# Fitting a minibinder to an Fe-S-cluster oxidoreductase

The surface this binder covers combines a short exposed strand, a hydrophobic patch beside an acidic loop, and one face of a helix. It belongs to an Fe-S-cluster oxidoreductase from Bacteroidota.

Target sequence: MDKDLENLRELAQEKLQENKKYFQKLKKRTPKRLDLVVREIHEEEFERTDCLNCGNCCKTTSPMFTYKDIERIAKHLKMKVADFVAQYLRIDEDDFHVLQTSPCPFLDLNDNSCFIYDVRPKACAEYPHTNRKKFIQLANLTIKNTEVCPATYRILEELKKRLPQS

Starting minibinder, 80 residues: SREERRRRLRELVREQRRLLRRLERENGPSVLSRFDAYFEELFAENPLDDDDDDEAFEEFLRELRDYRDDMISRMLGRHR

Computed backbone of the complex, before any changes:
Amino acid sequence: MDKDLENLRELAQEKLQENKKYFQKLKKRTPKRLDLVVREIHEEEFERTDCLNCGNCCKTTSPMFTYKDIERIAKHLKMKVADFVAQYLRIDEDDFHVLQTSPCPFLDLNDNSCFIYDVRPKACAEYPHTNRKKFIQLANLTIKNTEVCPATYRILEELKKRLPQS
Amino acid sequence: SREERRRRLRELVREQRRLLRRLERENGPSVLSRFDAYFEELFAENPLDDDDDDEAFEEFLRELRDYRDDMISRMLGRHR
């Protein structure tokens, strides 16, 4: 697992300049079908990729928790909001609520499942954000996610094949 | 033209402030004030005064859009 993740980071870093140029060109002339094409690639990728076999984003990173996420999760866990925040979250340098610890305390390390899956943060439910409108606004995010998520790396590589810019 | 540049800038700033106000409501204070500080720093050299340098003005707008996209990326992204 860790060796595969090291290879992913290296592969993503080797593509960094190429991907930056790709999105620069894509921003200048954004195809009307961009969001549809990305969604199709996303769906194809996740038909054959099971995140239970990876878990890297839960093991190494944290989502940002919105106020609505915090309220929903605390209610599910039958905790006061203040107690949930004190036990699990911290304020980062951008004033966002993020997890205090890594790996995620809600990750089951035995099978990579999430103890709070049904109420998980919006950022987790929508990760890696390759199935939404206005994808072009997520260029920088998508590039960063290729360092963490093998599925995102493959999705971006396939996007460049289907909508080439050079 | 200067009037067209002013209109375009006003529309972009209004759109970005609307987005940031929504994000601030959901996540906590400071994102709107950070944008205002960044805008004032970037606008310190008034780009509207360079009548014939459309490239400098477009770069200024690009920097504002990059700020928006960076904030979105931080809101949706994963943190170490």
């Amino acid at each position: 697992m860790d060796k595969d993740l090291e290879n992913l980071r290296e592969l993503a870093q080797e593509k960094l300049q190429e991907n930056k140029k790709y999105f620069q060109k894509l921003k200048k002339r954004t195809p009307k079908r961009l969001d549809l094409v990305v969604r199709e690639i996303h769906e194809e990728e996740f038909e054959r990729t099971d995140c239970l076999n990876c878990g890297n984003c839960c093991k190494t990173t944290s989502p940002m928790f919105t106020y609505k996420d915090i309220e929903r999760i605390a209610k599910h866990l039958k905790m006061k909001v203040a107690d949930f925040v004190a036990q699990y979250l911290r304020i980062d340098e951008d004033d966002f609520h993020v997890l205090q610890t890594s790996p995620c305390p809600f990750l089951d390390l035995n099978d990579n499942s999430c103890f709070i899956y049904d109420v998980r943060p919006k950022a987790c439910a929508e990760y890696p954000h390759t199935n939404r409108k206005k994808f072009i606004q997520l260029a920088n995010l998508t590039i960063k996610n290729t360092e963490v998520c093998p599925a995102t790396y493959r999705i971006l590589e396939e996007l460049k094949k289907r909508l080439p810019q050079s | 033209s200067r009037e067209e540049r002013r209109r375009r800038l006003r529309e972009l700033v209004r759109e970005q402030r609307r987005l940031l106000r929504r994000l601030e409501r959901e996540n906590g204070p400071s994102v709107l004030s950070r944008f205002d500080a960044y805008f004032e720093e970037l606008f310190a050299e008034n780009p509207l005064d360079d009548d014939d340098d459309d490239e400098a003005f477009e770069e200024f707008l690009r920097e504002l859009r990059d700020y928006r996209d960076d904030m979105i990326s931080r809101m949706l992204g994963r943190h170490r």

Every structure here is predicted, and every verdict on binding is computed from those structures rather than measured. Each variant is made from the template, meaning the best design so far, and compared with it. Target residues are always marked as the target's; all others are the binder's.

## Asn27Ala, Gly77Met and His79Gln

Q: Loop residue Asn27 rests on target Met64. In the binder's strand, Gly77 grazes the surface, while His79 pairs backbones with target Ser62 and contacts target Met64 and Val98. Asn27Ala, Gly77Met and His79Gln: good idea or bad idea for binding?

A: Good idea; predicted affinity rises sharply, and this becomes the template. Ala27 touches target Met64 and Phe96, and Val31 and Met71 join it on that ring. Met77 and Gln79 make only glancing contact. Better burial of the hydrophobic patch may explain the gain, though no substitution can be credited alone.

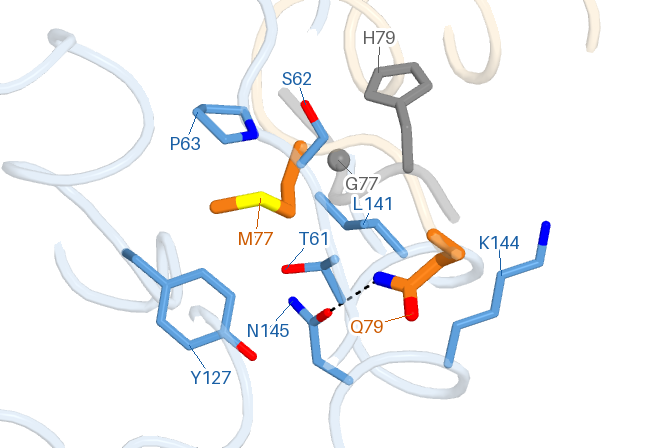
His79Gln and Gly77Met near target Thr61, Ser62 and Leu141, with old side chains gray, new ones orange and target residues blue. These views use one predicted model apiece and draw its polar contacts as dashes; only those that persist from model to model count as bonds in the text.

## Arg74Lys and Gln79His

Q: Arg74, in the third helix, forms a salt bridge with target Asp94, and Gln79 brushes target Thr61. Can you tell me whether Arg74Lys with Gln79His affects binding?

A: It seems to: predicted binding improves, and both substitutions enter the template. Lys74 keeps the salt bridge and also reaches target Phe96. His79 now lies against target Thr61, Lys144 and Asn145, hydrogen bonding to the last. Either new fit could be responsible.

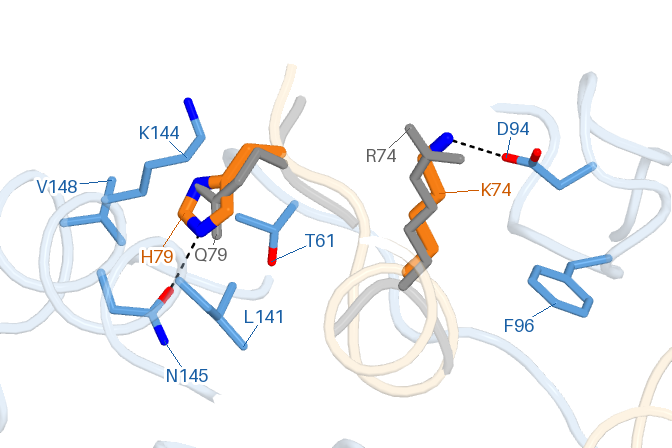
Gln79His and Arg74Lys with target Thr61, Asp94, Phe96 and Asn145.

## Ala27Arg

Q: Ala27 sits against target Met64 and Phe96. Does the Ala27Arg variant represent an improvement in binding?

A: No, a large predicted regression, and the template stays. No reliable bound arrangement emerges, so new contacts cannot be read. A long, charged side chain probably fits poorly on this hydrophobic patch.

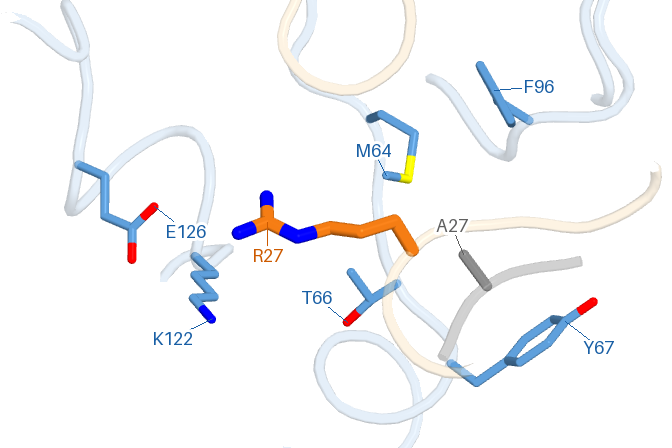
Ala27Arg with target Met64, Tyr67 and Phe96.

## Asp69Leu

Q: Asp69, in the third helix, leans on target Gln137. Is Asp69Leu a good idea or a bad one?

A: A bad one; modelled binding drops steeply. Leu69 still meets target Gln137, but Ser73, Lys74 and His79 lose contact with target Leu141, Phe96 and Thr61, respectively. Aspartate may help position the helix, although its own contact doesn't show how.

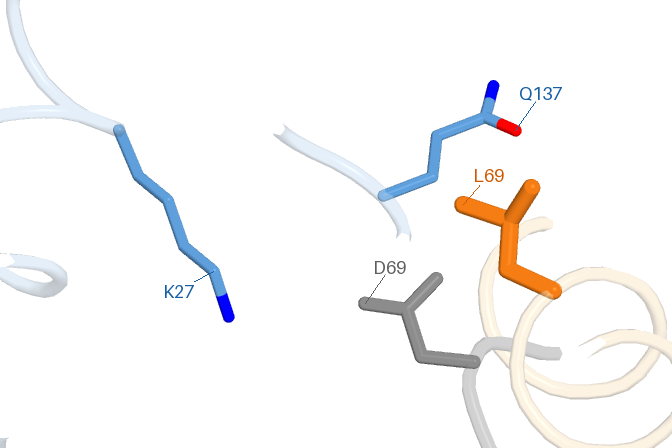
Asp69Leu with target Lys27 and Gln137.

## Arg6Glu, Arg10Glu and Ser30Ala

Q: Arg6 and Arg10, in the first helix, have no lasting target contact, while loop residue Ser30 hydrogen bonds to target Asp95. Do Arg6Glu, Arg10Glu and Ser30Ala affect binding?

A: They seem to: computed binding weakens. None of the new residues holds on to the target, and Arg34 loses its hydrogen bond to the backbone of target Glu93. The missing hydroxyl is a plausible cause, but the added negative charge could also matter.

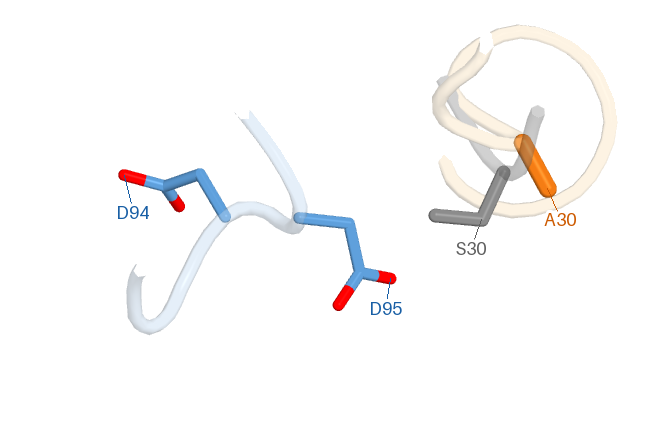
Ser30Ala with target Asp94 and Asp95.

## Arg78Trp

Q: Strand residue Arg78 pairs backbones with target Ser62 and forms salt bridges with target Asp92 and Glu93. Is Arg78Trp an improvement?

A: No, a predicted regression. Trp78 keeps the backbone bond and lies against target Ser62, Arg90 and Val98, while His79 loses its packing against target Asn145. Aromatic contact apparently fails to repay the lost charge pairing.

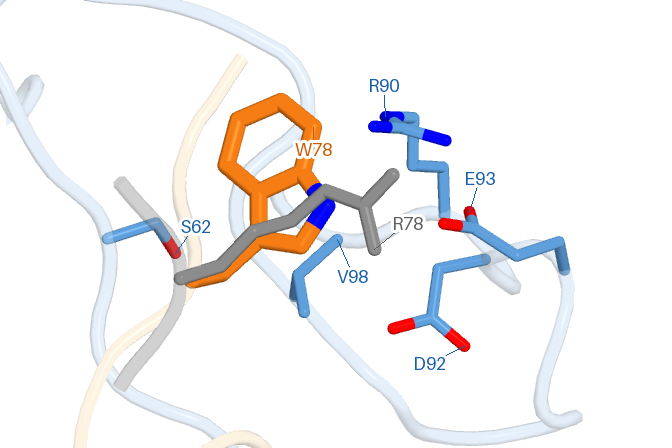
Arg78Trp with target Ser62, Arg90, Asp92 and Glu93.

## Arg25Tyr, Ala27Pro and Pro29Ile

Q: Arg25, late in the first helix, and loop residue Pro29 skim target Tyr67; Ala27 contacts target Met64 and Phe96. Arg25Tyr, Ala27Pro and Pro29Ile: good idea or bad?

A: Bad; expected binding falls a long way. Tyr25 and Pro27 meet target Tyr67, and Ile29 meets target Phe96, but the backbones of Glu26 and Gly28 lose their hydrogen bonds to target Tyr67. Proline restricts backbone shape, so relocating it probably distorts the loop.

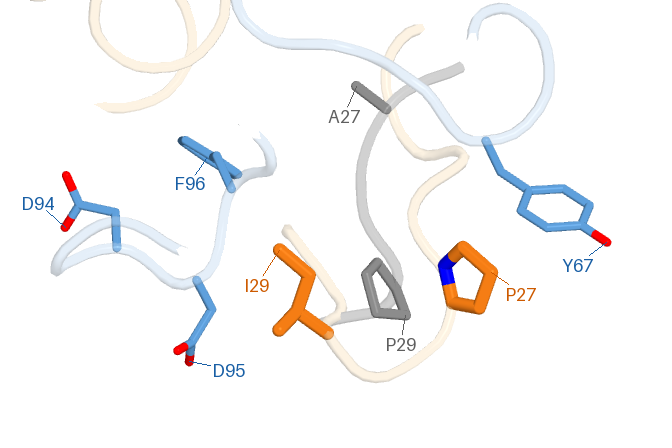
Ala27Pro and Pro29Ile near target Tyr67 and Phe96, with the old binder overlaid on the new pose.

## Glu26Lys, Gly28Thr and Leu76Gln

Q: Glu26 and Gly28 hold target Tyr67 through their backbones, and Leu76, ending the third helix, nestles against target His129, Leu138 and Leu141. Do Glu26Lys, Gly28Thr and Leu76Gln change binding?

A: They appear to: predicted binding weakens greatly. Lys26 keeps its backbone bond, Thr28 bonds to the backbone of target Asp94 and Asp95, and Val31 leaves target Phe96. Gln76 stays in place, adding a hydrogen bond to target His129. A rearranged loop or a polar amide among leucines could each outweigh the new bonds.

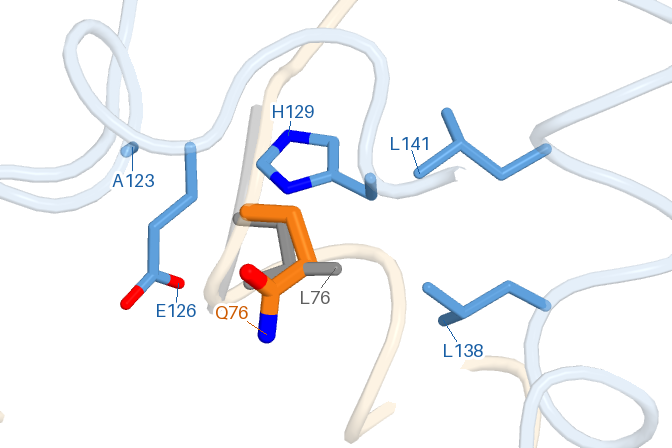
Leu76Gln with target His129, Leu138 and Leu141.

## Glu24Leu

Q: Glu24, in the first helix, only just reaches target Tyr67. Does Glu24Leu improve binding?

A: No, the prediction is a regression. Leu24 finds no steady partner, and the neighbouring loop trades contacts: Pro29 gains target Tyr67, but Ala27 leaves target Met64, and Gly28 and Ser30 lose hydrogen bonds. The effect seems indirect, passed through the loop.

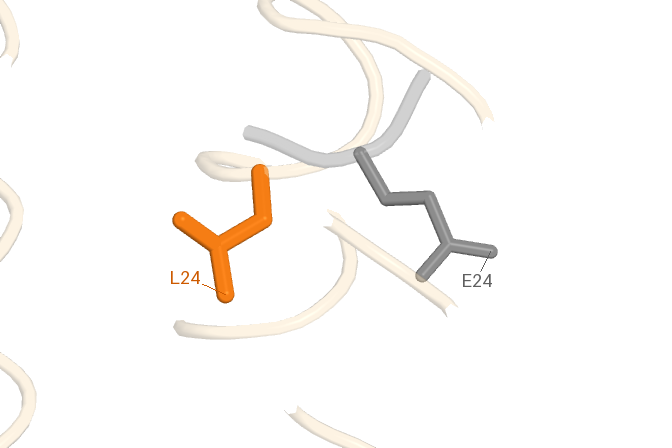
Glu24Leu, with no target residue near enough to draw.

## Val31Ala and Arg68Leu

Q: Val31, in the second helix, presses on target Phe96, and Arg68, in the third, on target Gln137. Are Val31Ala and Arg68Leu a good idea or a bad one?

A: A bad one; computed affinity drops sharply. Ala31 falls short of the target, and Leu68 scarcely reaches target Gln137. Lys74 also leaves target Phe96. Uncovering that ring is a likely cost, though the substitutions cannot be separated.

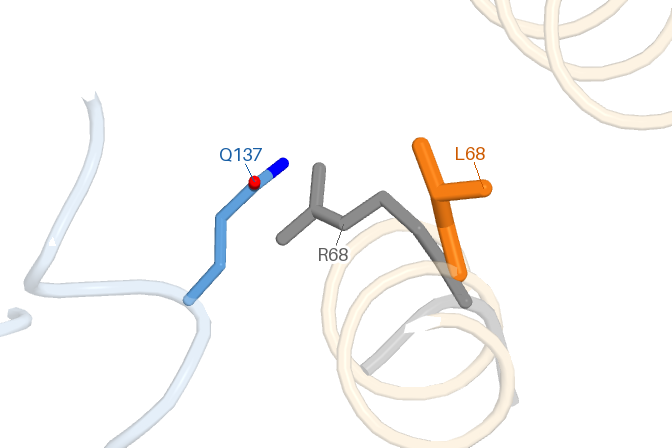
Arg68Leu with target Gln137.

## Arg34Asn and Lys74Arg

Q: Arg34, in the second helix, engages target Glu93, Asp94 and Asp95, the last through a salt bridge. Lys74 contacts target Asp94 and Phe96. Can you tell me whether Arg34Asn with Lys74Arg affects binding?

A: It seems to: modelled binding weakens. Asn34 merely brushes target Asp94, while Arg74 keeps its salt bridge there but misses target Phe96. Short, neutral asparagine probably serves the acidic loop less well, and the lost ring contact may add to the cost.

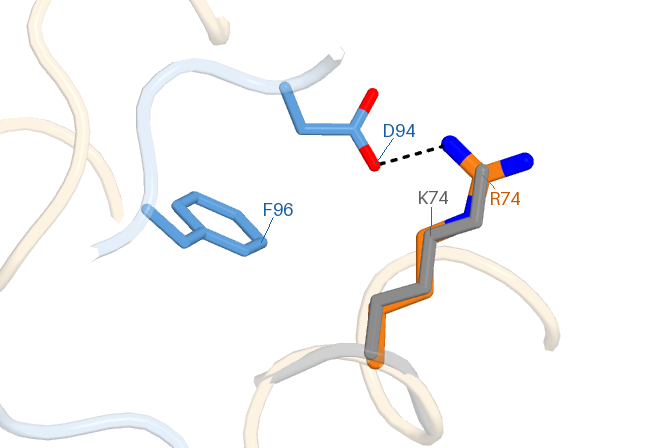
Lys74Arg with target Asp94 and Phe96.

## Arg34Tyr and His79Thr

Q: Arg34 holds the target's acidic loop, and His79 lies against target Thr61, Lys144 and Asn145. Does Arg34Tyr with His79Thr represent an improvement?

A: No, a large computed regression, and the binder cannot be placed with confidence. Removing a charge pair and the histidine's contacts together may loosen separate parts of the interface.

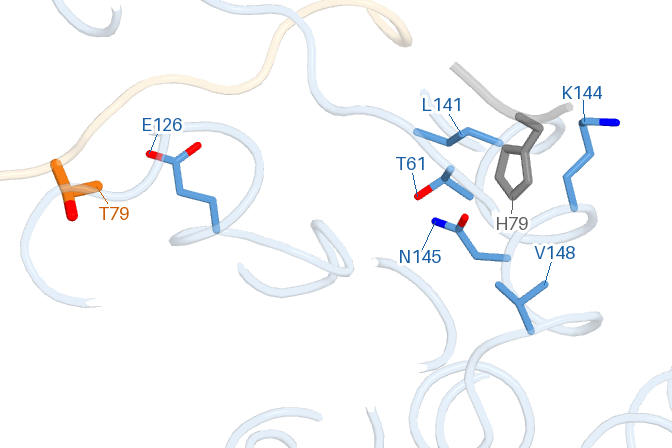
His79Thr near target Thr61, Lys144 and Asn145, with the variant overlaid on the earlier design's pose.

## Ala27Asp and Ser73Leu

Q: Ala27 touches target Met64 and Phe96, and Ser73, in the third helix, touches target Leu141. Ala27Asp with Ser73Leu: good idea or bad?

A: Bad; predicted binding drops heavily, leaving no dependable picture of the complex. Aspartate would bring charge onto a hydrophobic patch beside an acidic loop, a plausible penalty. The separate effect of Leu73 is unknown.

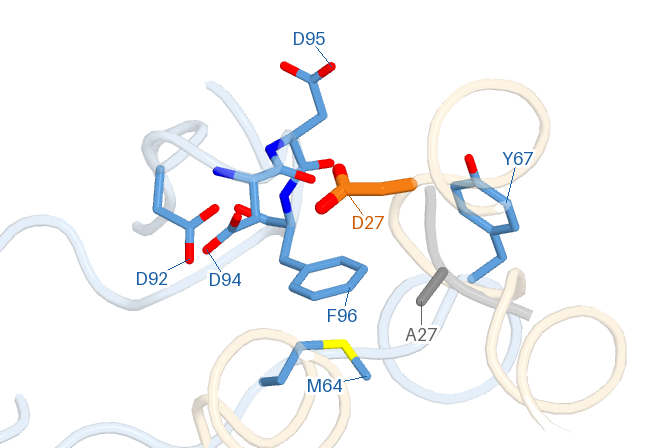
Ala27Asp near target Met64, Asp95 and Phe96, with the variant overlaid on the earlier design's pose.

## Pro29Gln, Met75Leu and Leu76Ile

Q: Pro29 grazes target Tyr67 and Asp95. In the third helix, Met75 covers target Met64, and Leu76 meets target His129, Leu138 and Leu141. Do Pro29Gln, Met75Leu and Leu76Ile affect binding?

A: They seem to: expected binding is much weaker. The new residues keep the same partners, though Arg34 loses its salt bridge with target Asp95. The contacts hardly explain so large a fall.

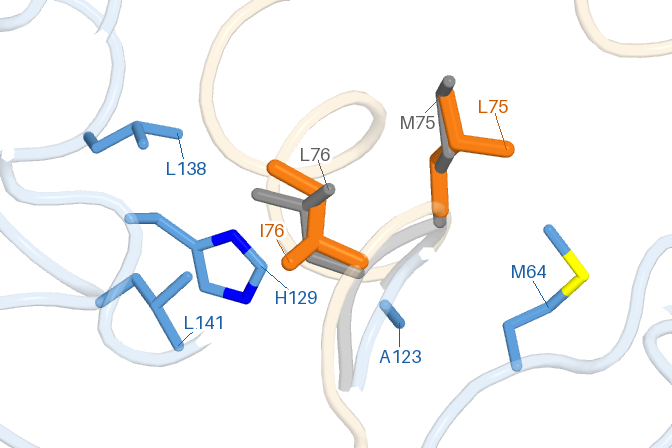
Leu76Ile and Met75Leu with target Met64, His129, Leu138 and Leu141.

## Ala27Val and Arg78Tyr

Q: Ala27 rests on the hydrophobic patch, and Arg78 pairs with target Asp92 and Glu93. Is Ala27Val with Arg78Tyr an improvement?

A: No, a modelled regression. Val27 keeps alanine's partners. Tyr78 retains the backbone bond to target Ser62 and hydrogen bonds to target Arg90, but cannot form salt bridges. As with tryptophan, lost charge is a likely cause, though valine's bulk may contribute.

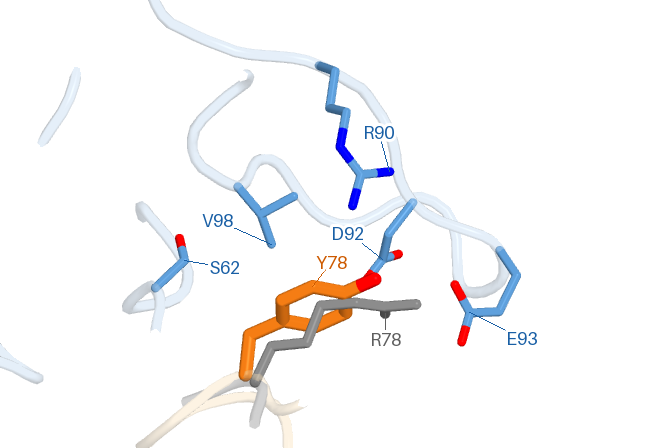
Arg78Tyr with target Ser62, Arg90, Asp92 and Glu93.

## Asp69Thr

Q: Asp69 lies against target Gln137. Is Asp69Thr a good idea or a bad one for binding?

A: A bad one; predicted affinity falls steeply. Thr69 keeps that contact, but the binder shifts, parting Gly28 from target Tyr67 and Ser73 from target Leu141. Threonine and leucine both remove a negative charge, which suggests that the carboxylate matters, even though it forms no salt bridge with the target in the template.

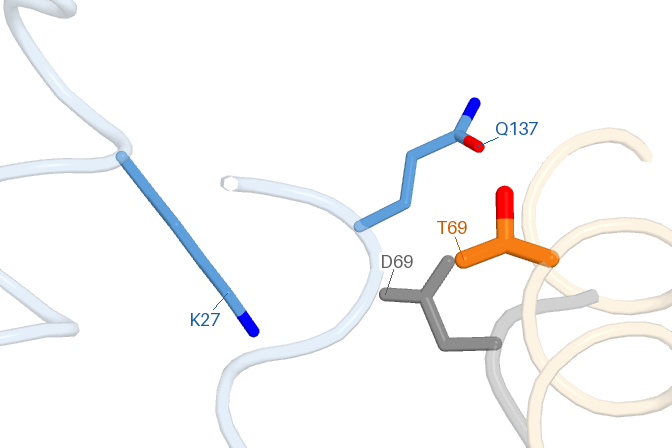
Asp69Thr with target Lys27 and Gln137.

## Lys74Tyr and Arg78Tyr

Q: Lys74 forms a salt bridge with target Asp94, as Arg78 does with target Asp92 and Glu93. Can you tell me whether Lys74Tyr with Arg78Tyr affects binding?

A: It appears to: computed binding weakens greatly. Tyr74 hydrogen bonds to target Asp94 and touches target Phe96, but Tyr78 only skims the surface, and Leu76 loses target Leu141. Withdrawing positive charge from the acidic loop is the likely problem.

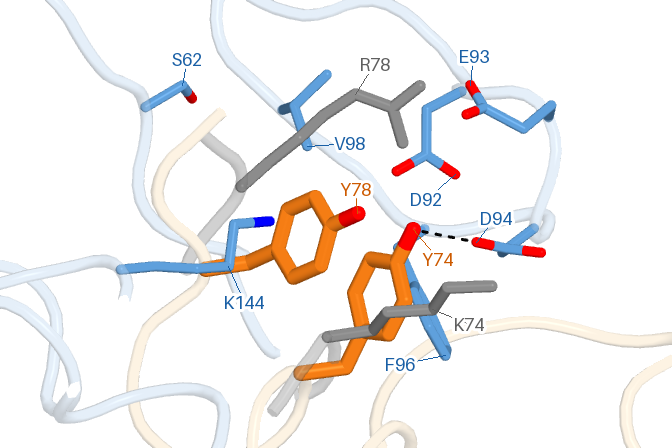
Arg78Tyr and Lys74Tyr with target Asp92, Glu93, Asp94 and Phe96.

## Ser73Gln

Q: Ser73 sits against target Leu141. Does the Ser73Gln variant represent an improvement in binding?

A: Yes, a predicted improvement, and it becomes the template. Gln73 contacts target Leu138 and Leu141 and hydrogen bonds to the backbone of target Asn140 and Leu141. Leu76 gains a backbone bond with target Met64, and His79 reaches target Val148. Glutamine's length probably lets it lie along the leucines while its amide finds polar partners.

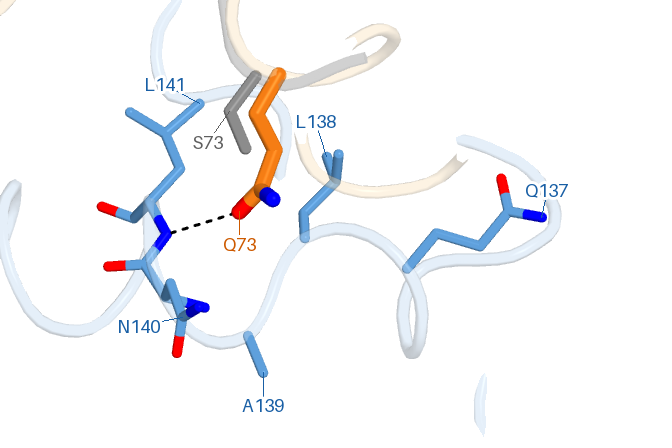
Ser73Gln with target Leu138, Asn140 and Leu141.

## What this target wants

The best design carries Asn27Ala, Ser73Gln, Arg74Lys and Gly77Met, with histidine restored at position 79. It is predicted to bind far better than the start, with a confidently modelled interface.

Final sequence: SREERRRRLRELVREQRRLLRRLEREAGPSVLSRFDAYFEELFAENPLDDDDDDEAFEEFLRELRDYRDDMIQKMLMRHR

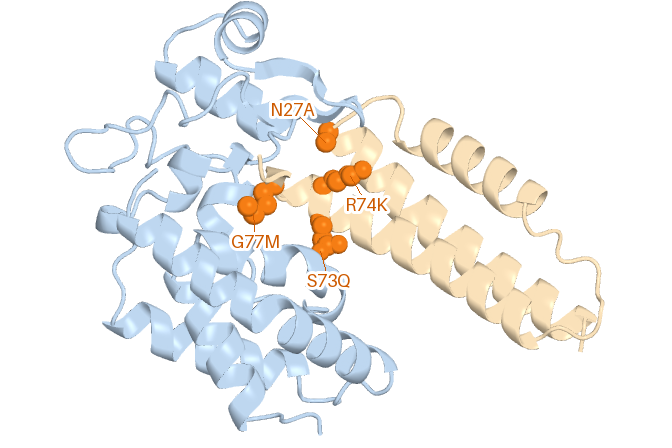
The whole final complex, with the target pale blue, the binder pale orange and side chains that differ from the start as orange spheres.

The predictions favor covering target Met64 and Phe96 with a small Ala27 and nonpolar Val31, Met71 and Met75. They favor positive charge from Arg34, Lys74 and Arg78 against the acidic stretch from target Asp92 to Asp95. Along the target's helix, they favor Asp69, a long polar Gln73, hydrophobic Leu76 and Met77, and His79, with Met77 settled among target Thr61, Tyr127, Leu141 and Asn145. Among these, single substitutions support the choices at 27, 69, 73 and 78; the others rest on combined changes or modelled contacts alone.

Backbone hydrogen bonds complete the modelled fit, linking Glu26 and Gly28 to target Tyr67, and Leu76, Arg78 and Arg80 to target Met64, Ser62 and Thr60. The predictions argue against charged or bulky residues at 27, aromatics at 78, leucine or threonine at 69, and changes that disturb the loop around Gly28, even when they bring new contacts.